Student: The target is the ribosomal protein S18 acetylase RimI, from bacteria; the chain shown may be one domain of it. The binder is a nanobody, and both chains are numbered straight through from their first residue.
Target sequence: MEIRLLRPDDANMYWDLRLEALSNNPEAFATSYEEAMSKEDPVREVSKRLADPDSFTFGAIWDDEIVGMMTLVTQETNKLKHAAHLIGVYVSPVVRNKGVGSQLLEKTIEKAKEEGYIEKINLSVVTSNESAIRLYEKAGFYTWGVEEKALKMHGDYYDEKHMTLDISDE
Starting nanobody: EVQLVESGGGVVQPGGSLRLSCVASRIDVSRNIMAWYRQTPGNQRDWLATIFRNGRQVYADSVKGRFTVSRDNAKNTVYLQMNSLRPEDTALYYCRDPRYGYWGQGTLVTVSS

Co-folded model of the target and the binder:
Amino acid sequence: MEIRLLRPDDANMYWDLRLEALSNNPEAFATSYEEAMSKEDPVREVSKRLADPDSFTFGAIWDDEIVGMMTLVTQETNKLKHAAHLIGVYVSPVVRNKGVGSQLLEKTIEKAKEEGYIEKINLSVVTSNESAIRLYEKAGFYTWGVEEKALKMHGDYYDEKHMTLDISDE
Amino acid sequence: EVQLVESGGGVVQPGGSLRLSCVASRIDVSRNIMAWYRQTPGNQRDWLATIFRNGRQVYADSVKGRFTVSRDNAKNTVYLQMNSLRPEDTALYYCRDPRYGYWGQGTLVTVSS
């Protein structure tokens, strides 16, 4: 298994995992499965995003497939560029209990430190996702807020924790 | 160039069944996610069913329990078994690799008395 930064040519494997993620964990993503399935040419769009200098997507590659993903998004605005956001986090059940989430997170934090100007990483996670919350807490993320009714899906509401990791002391 | 050829449509009475086929060329259905959609005149195509590479299936609520997606890797073909058909299932049906903007011509299903 290899953990690496995804390139534009990885867009087809990325989209496969994205659809799996949206169908398995719809509450973890703002985009619905139906919205994703309605996109006309999503691999082209993903390829452009993977080439974007403000976005770093890491993938766990196993048997020529992406089985885990995590995206670090940076900001260009001078007042905001010290903070990055962690989004698009998913690990396929087929590699559960193999430390893939920890390895992806470690690589993503390492990338944030390498950029030099990033002082903190922010994320949002639904409160019901206890395993992801434990993963983030273990890495040093702390909760600074809970957003009630952050997502609405099929008449149900989901609360989100807002968490931050400080990396400026390194 | 990817080609998708849907077939198996026709006229059927309410409560009836049909099996649609989608023969693919230049893509390997066993290594790709494949999906079925339908379209009525003047509307966007609606997603109905997905079959993942590992065989896992996901369905839209409107067809769950009535439609089954499957594939035959030796024939590079995806199927949609449609049971308990209703007049509102009348539409042009398409298969697709949902990663790309390729569409075939579709196959027409008409459910009427």
């Amino acid at each position: 298994m290899e953990i690496r930064l995804l390139r534009p040519d990885d867009a087809n494997m990325y989209w496969d995992l994205r659809l799996e993620a949206l169908s398995n964990n719809p509450e973890a993503f703002a985009t619905s499965y139906e919205e994703a399935m309605s996109k006309e040419d999503p691999v082209r769009e993903v390829s452009k995003r993977l080439a974007d200098p403000d976005s770093f997507t890491f993938g766990a590659i196993w048997d020529d497939e992406i089985v885990g993903m995590m995206t670090l998004v940076t900001q260009e605005t001078n007042k905001l560029k010290h903070a990055a956001h962690l989004i698009g986090v998913y690990v396929s059940p087929v590699v559960r209990n193999k430390g893939v989430g920890s390895q992806l997170l470690e690589k993503t934090i390492e990338k944030a430190k390498e950029e030099g100007y990033i002082e903190k990483i922010n994320l949002s996670v639904v409160t019901s996702n206890e395993s992801a919350i434990r993963l983030y807490e273990k890495a040093g993320f702390y909760t600074w807020g809970v957003e009630e009714k952050a997502l609405k899906m099929h008449g149900d509401y989901y609360d989100e924790k807002h968490m931050t990791l400080d990396i400026s002391d390194e | 160039e990817v080609q998708l050829v849907e077939s198996g449509g026709g006229v059927v009475q309410p409560g009836g069944s049909l099996r649609l086929s989608c023969v693919a060329s230049r893509i390997d259905v066993s290594r790709n996610i494949m999906a079925w959609y339908r379209q009525t005149p003047g509307n966007q195509r609606d997603w109905l069913a997905t079959i993942f590479r590992n065989g896992r299936q996901v369905y839209a609520d409107s067809v769950k329990g009535r439609f089954t997606v499957s594939r035959d890797n030796a024939k590079n073909t995806v199927y949609l078994q449609m049971n308990s058909l209703r007049p509102e299932d009348t539409a042009l049906y398409y298969c697709r690799d949902p990663r790309y903007g390729y569409w075939g011509q579709g196959t027409l299903v008409t459910v009427s008395s």
Every structure and every change in binding discussed here is computed; none has been measured.

Student: Is the nanobody a worse binder after P98A than the starting design is?

Tutor: Yes, it is predicted to bind worse, so the starting design remains the incumbent. Residue 98 sits in CDR3, where Pro98 packs against the target's Leu19 and Met37, both on helices. With Ala98 the modelled placement is too uncertain to read contacts from. A plausible reason is that the smaller side chain gives these two hydrophobic residues less cover.

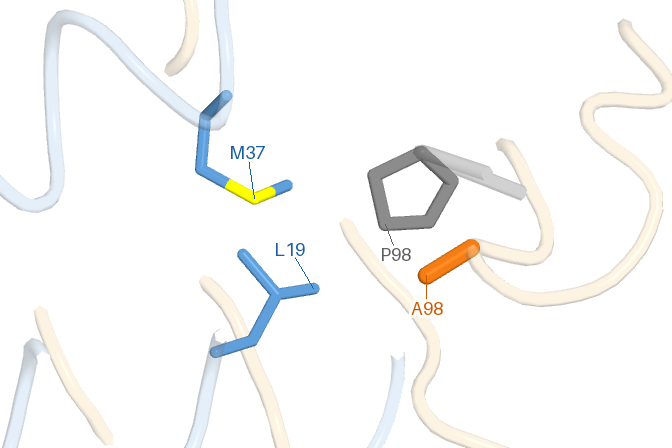
P98A in CDR3, with the old side chain in gray, the new one in orange and the target's Leu19 and Met37 in blue. Each close-up shows one of several predicted models, with close polar atoms joined by dashes; the text follows the consensus of the predictions, so the two can differ.

Student: Explain how T50S, R53K and Y100D, made together on the starting design, change binding to the target.

Tutor: They boost predicted binding by a large margin, and this triple mutant becomes the incumbent. In CDR2, Thr50 hydrogen-bonds to the target's Tyr33; Ser50 keeps that bond and also packs against the ring. Arg53 forms salt bridges with the target's Asp16 and Glu65, and Lys53 keeps both while packing on Asp16. In CDR3, Tyr100 packs on Val43, whereas Asp100 has no steady contact. The positive charge at 53 suits two acidic partners, but the mutations came together, so none can be given the credit.

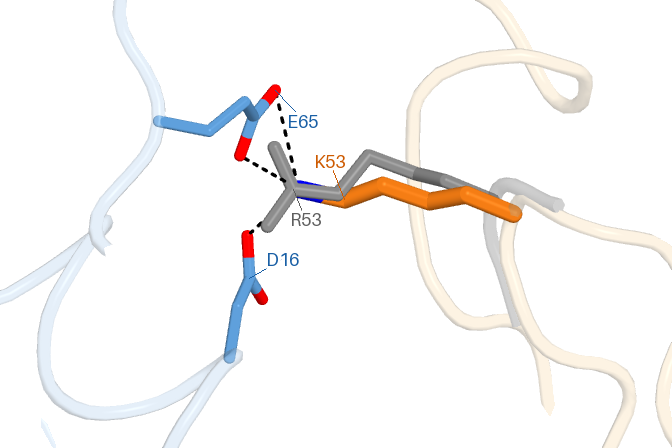
R53K in CDR2, beside the target's Asp16 and Glu65.

Student: Verdict on F52Y, P98R and R99K, made together?

Tutor: Detrimental, and strongly so in the predictions; the incumbent stays. The whole nanobody settles in a different pose. Phe52, which packed on Leu19, Glu20 and Tyr33, becomes a Tyr that hydrogen-bonds to Glu20 and Ser92 and packs on Val67 and Val94. Arg98 swaps the contacts with Leu19 and Met37 for salt bridges to Asp16 and Glu20. Arg99 had packed on Asn12, Trp15 and Val43 and bridged to Asp16; Lys99 only grazes Asn12 and Met13. The new salt bridges evidently don't make up for what is lost, though which mutation shifts the pose is unclear.

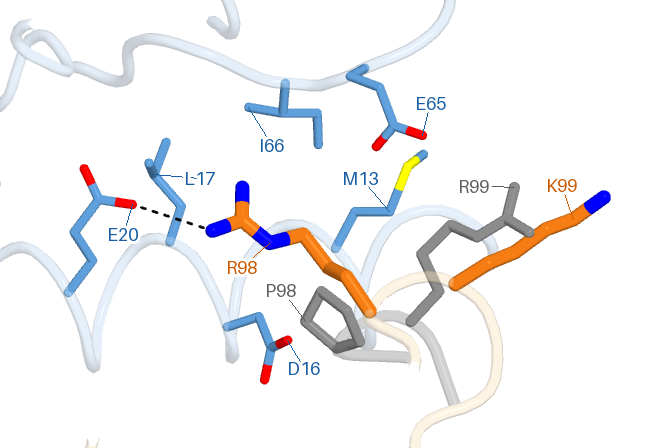
P98R and R99K, with the old binder laid onto the new pose, near the target's Met13, Asp16, Leu17, Glu20, Glu65 and Ile66.

Student: Does S50E undermine what the incumbent already does well against the target?

Tutor: Yes, it is predicted to undermine it badly, and the mutation is dropped. Ser50 hydrogen-bonds to Tyr33 and packs on it. No reliable placement emerges for Glu50, so its contacts can't be read. Perhaps a larger, charged side chain is poorly accommodated where a small one sat.

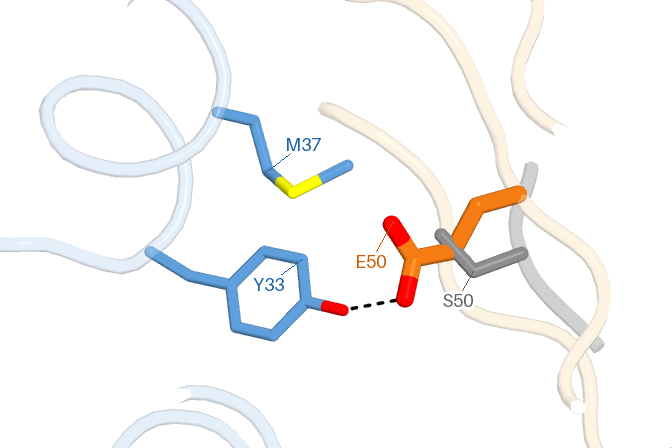
S50E in CDR2, facing the target's Tyr33 and Met37.

Student: I would be grateful to learn whether the S50W variant is expected to keep, gain or lose binding to the target.

Tutor: It is likely to lose binding, again by a large margin, so Ser50 stays in the incumbent. An aromatic side chain might seem a good partner for Tyr33, but the model finds no dependable position for Trp50. Glu and Trp share little except being much bigger than Ser, which hints that size is the problem.

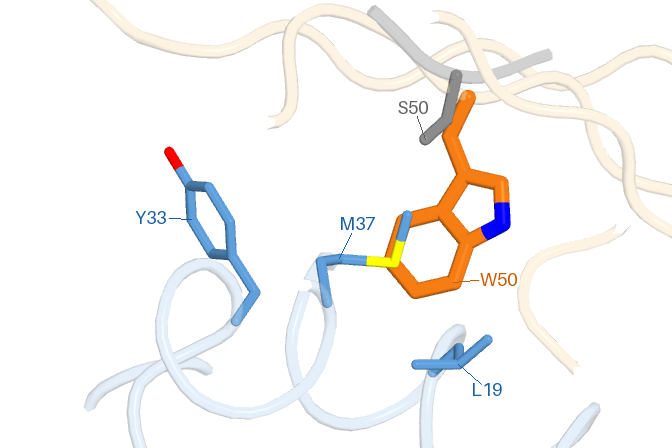
S50W in CDR2, near the target's Leu19, Tyr33 and Met37.

Student: I only have budget for variants that improve binding. Does P98A qualify, now that it is made on the incumbent with Ser50, Lys53 and Asp100?

Tutor: It qualifies; predicted binding goes up, and P98A joins the incumbent. Pro98 again gives up its packing on Leu19 and Met37, but here Ala98 makes a hydrogen bond from its own backbone to Trp15. Arg99 loses its packing on Trp15. The same mutation was unfavorable in the starting design, so its value depends on the residues around it. The contacts don't show which of them matters.

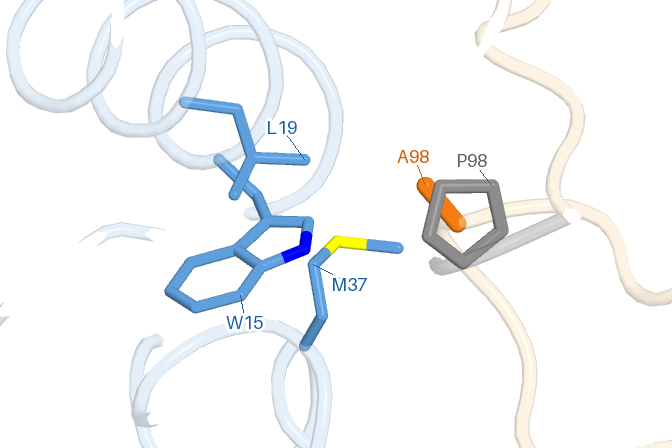
P98A in the newer background, with the target's Trp15, Leu19 and Met37.

Student: Is the nanobody a worse binder after K53R than the incumbent is?

Tutor: Yes, it is predicted to bind worse, and Lys53 stays. Both side chains are positively charged, and Arg53 keeps the salt bridges to Asp16 and Glu65. The listed contacts therefore don't explain the loss. Charge matching alone is not enough to rank two basic residues.

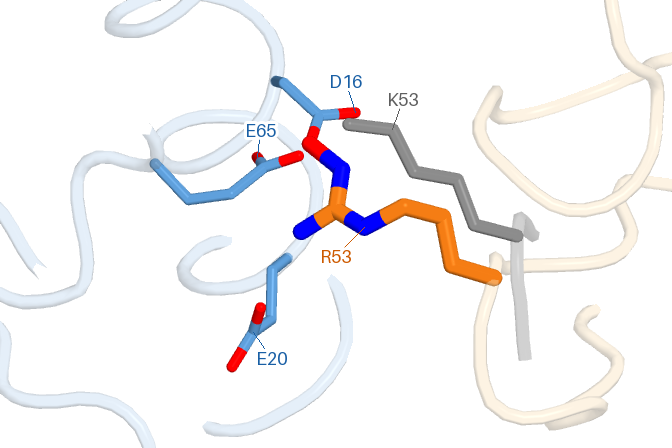
K53R in CDR2, among the target's Asp16, Glu20 and Glu65.

Student: Explain how V58I changes binding to the target.

Tutor: It leaves predicted binding about as it is, so the mutation is not carried forward. Val58, in CDR2, packs on Tyr33, and Ile58 does the same. The extra carbon brings no new contact, which fits the flat result.

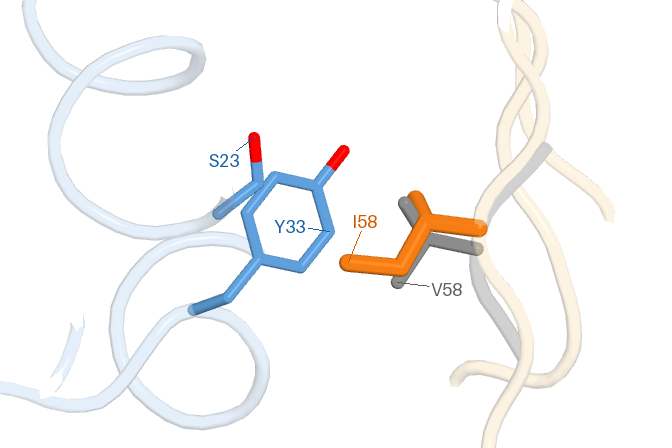
V58I in CDR2, near the target's Ser23 and Tyr33.

Student: Verdict on S50T, N54D and A98P, made together?

Tutor: Detrimental, with a large predicted loss; the incumbent is unchanged. Thr50 keeps both the hydrogen bond to Tyr33 and the packing on it. Position 54, also in CDR2, has no steady contact as Asn or as Asp. Pro98 regains its packing on Leu19 and Met37 but loses the backbone hydrogen bond to Trp15, while Arg99 packs on Trp15 once more. Losing Pro98 was favorable in this background, so its return may contribute, but the contacts don't account for so large a drop.

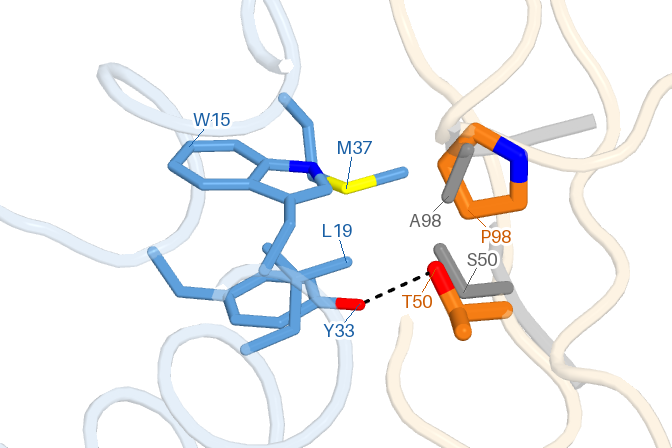
A98P and S50T, with the target's Trp15, Leu19, Tyr33 and Met37.

Student: Do S50F, F52L and R56L together undermine what the incumbent already does well against the target?

Tutor: Yes, they are predicted to undermine it severely, and none is kept. Phe50 packs on Met37 and loses both contacts with Tyr33. Phe52 had packed on Leu19, Glu20, Ser23 and Tyr33; Leu52 keeps only Glu20. Arg56 had hydrogen-bonded to Ser23 and Asn24, and Leu56 merely skims Asn24. The binder's Asp61 also ends up close to the target's Glu34, a pairing of like charges. The broad loss of contacts fits the result, but the share of each mutation is unknown.

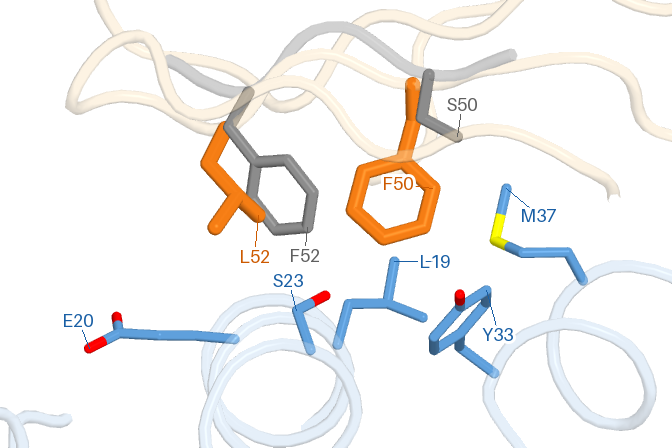
F52L and S50F in CDR2, with the target's Leu19, Glu20, Ser23, Tyr33 and Met37.

Student: I would be grateful to learn whether the I33T variant is expected to keep, gain or lose binding to the target.

Tutor: It is likely to lose binding, so Ile33 remains in the incumbent. This CDR1 residue packs on Leu19, one hydrophobic side chain against another. Thr33 loses that contact and only brushes Tyr33. The likely reason is that Thr is smaller and more polar, a weaker match for Leu19.

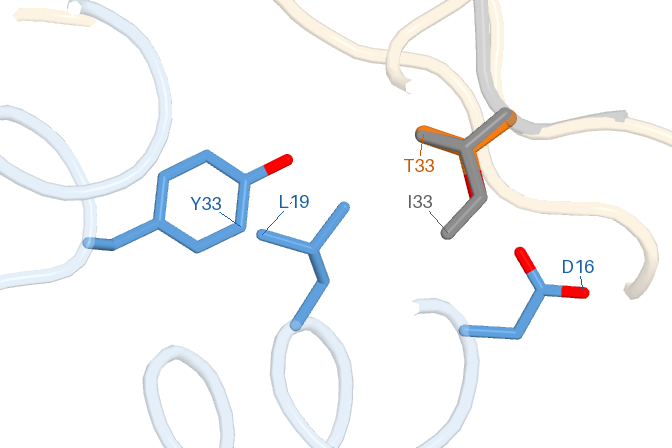
I33T in CDR1, near the target's Asp16, Leu19 and Tyr33.

Student: I only have budget for variants that improve binding. Does R56L, on its own, qualify?

Tutor: It doesn't; predicted binding goes down, and Arg56 stays. Arg56 hydrogen-bonds to Ser23 and Asn24 and packs on Ser23, whereas Leu56 makes only slight contact with either. Leu cannot form side-chain hydrogen bonds, which probably costs binding beside these polar residues. Here the mutation stands alone, so the loss belongs to it.

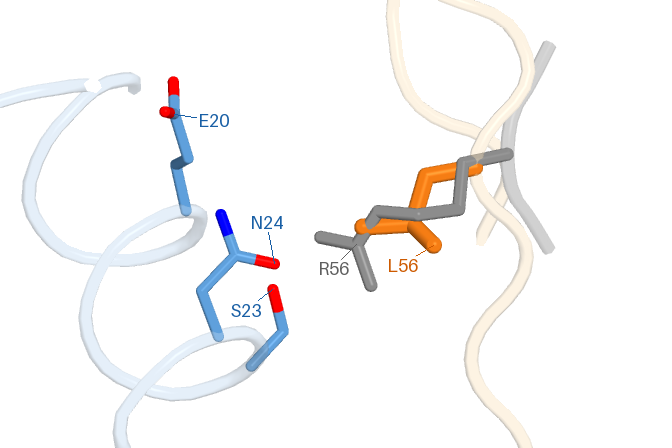
R56L in CDR2, beside the target's Glu20, Ser23 and Asn24.

Student: Is the nanobody a worse binder after F52M than the incumbent is?

Tutor: No, it is predicted to bind better, and F52M is carried forward. Met52 keeps the packing on Ser23 and Tyr33 but gives up Leu19 and Glu20. Elsewhere, Arg99 gains a backbone hydrogen bond to Asn12, packing on Met13 and a salt bridge with Glu65, while Ala98 loses its backbone hydrogen bond to Trp15. The benefit may therefore come through Arg99 more than through residue 52 itself.

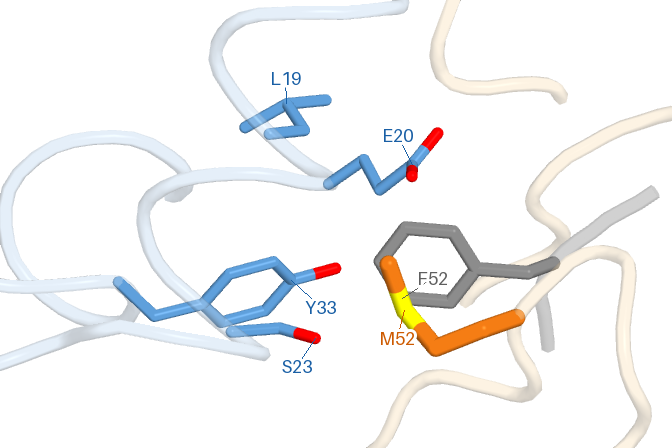
F52M in CDR2, with the target's Leu19, Glu20, Ser23 and Tyr33.

Student: Explain how I33V, S50A and A98F, made together, change binding to the target.

Tutor: They erode predicted binding heavily, and the incumbent holds. The pose changes. Val33 has no steady contact in place of Ile33's packing on Leu19. Ala50 loses the hydrogen bond to Tyr33 and lies only loosely near Val94. Ala98 had made light contact with Trp15, Leu19 and Met37; Phe98 packs on Glu20, Pro93 and Val94 instead. A bulky Phe at 98 could help drive the shift, but the mutations aren't separated.

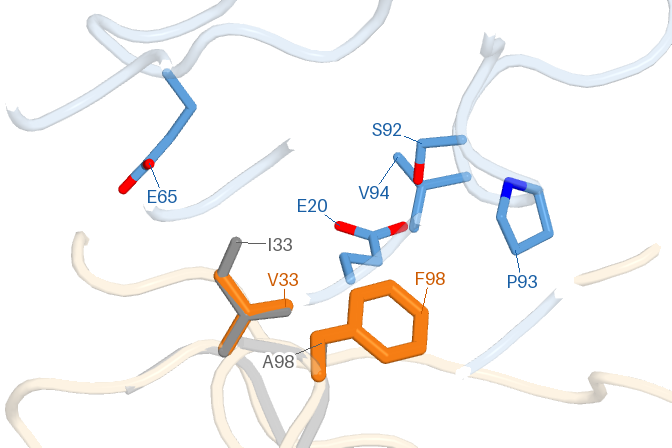
A98F and I33V, with the old binder laid onto the new pose, near the target's Glu20, Glu65, Ser92, Pro93 and Val94.

Student: Verdict on R99Q?

Tutor: Detrimental, by prediction, so Arg99 stays. Arg99, in CDR3, packs on Asn12, Met13 and Asp16, bridges to Glu65 and makes a backbone hydrogen bond to Asn12. Gln99 hydrogen-bonds to Asp16 and to the backbone of Asn12, but the salt bridge is gone. Met52 gains packing on Leu19, while Asp100 loses its hydrogen bond to Asn12. Gln is uncharged, and that probably matters next to acidic residues.

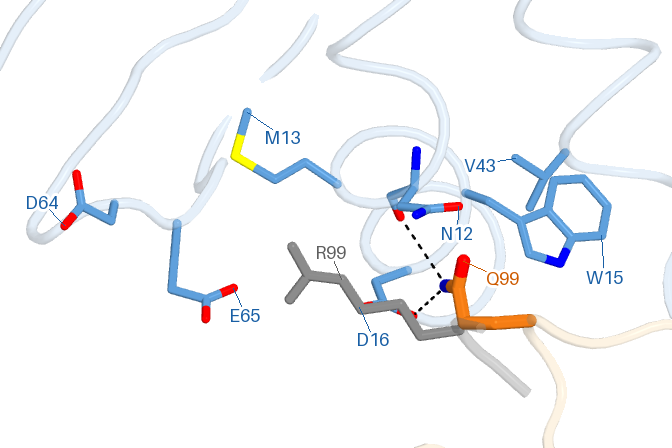
R99Q in CDR3, among the target's Asn12, Met13, Trp15, Asp16, Val43, Asp64 and Glu65.

Student: Does D100Y undermine what the incumbent already does well against the target?

Tutor: No, it keeps pace; predicted binding is about the same, and Asp100 is retained. Asp100 hydrogen-bonds to Asn12, while Tyr100 packs on it. The framework residue Tyr37 loses its packing on Met37. One kind of contact with Asn12 seems to stand in for the other.

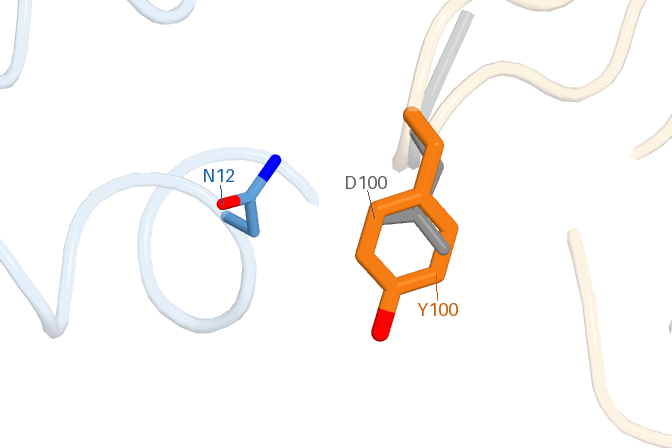
D100Y in CDR3, beside the target's Asn12.

Student: Which design finishes as the best, and how does it differ from the start?

Tutor: The best is the incumbent with T50S, F52M, R53K, P98A and Y100D, predicted to bind far better than the starting design.
Final nanobody: EVQLVESGGGVVQPGGSLRLSCVASRIDVSRNIMAWYRQTPGNQRDWLASIMKNGRQVYADSVKGRFTVSRDNAKNTVYLQMNSLRPEDTALYYCRDARDGYWGQGTLVTVSS

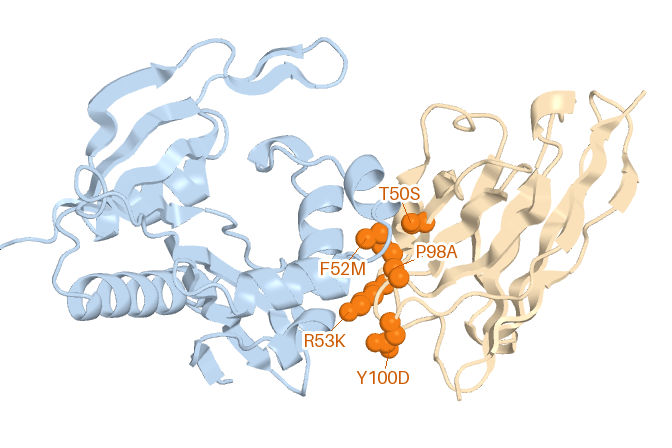
The whole final complex, with the target in pale blue, the binder in pale orange and the side chains that differ from the start as orange spheres.

Student: What, then, does this target want from a binder?

Tutor: The predictions favor a small hydroxyl residue at 50, next to Tyr33. Ser serves well there, Glu and Trp alone are strongly unfavorable, and Thr's standing is unsettled because it was only swapped in or out alongside other mutations. Position 33 wants a hydrophobic side chain of Ile's size against Leu19. Position 56 wants Arg, for hydrogen bonds to Ser23 and Asn24.

Positive charge suits the acidic patch of Asp16 and Glu65. Lys is favored over Arg at 53, for reasons the contacts don't reveal, and Arg is favored over Gln at 99. Lys at 99 was tried only within a losing group.

Met is favored over Phe at 52; Tyr and Leu there appeared only in losing groups. At 98, Ala is favored once Ser50, Lys53 and Asp100 are present, but not in the starting design, so a rejected mutation can merit another try when its surroundings change. Positions 58 and 100 tolerate the swaps tested alone. What to avoid is bulk at 50, loss of the polar contacts at 56 and loss of the charge at 99.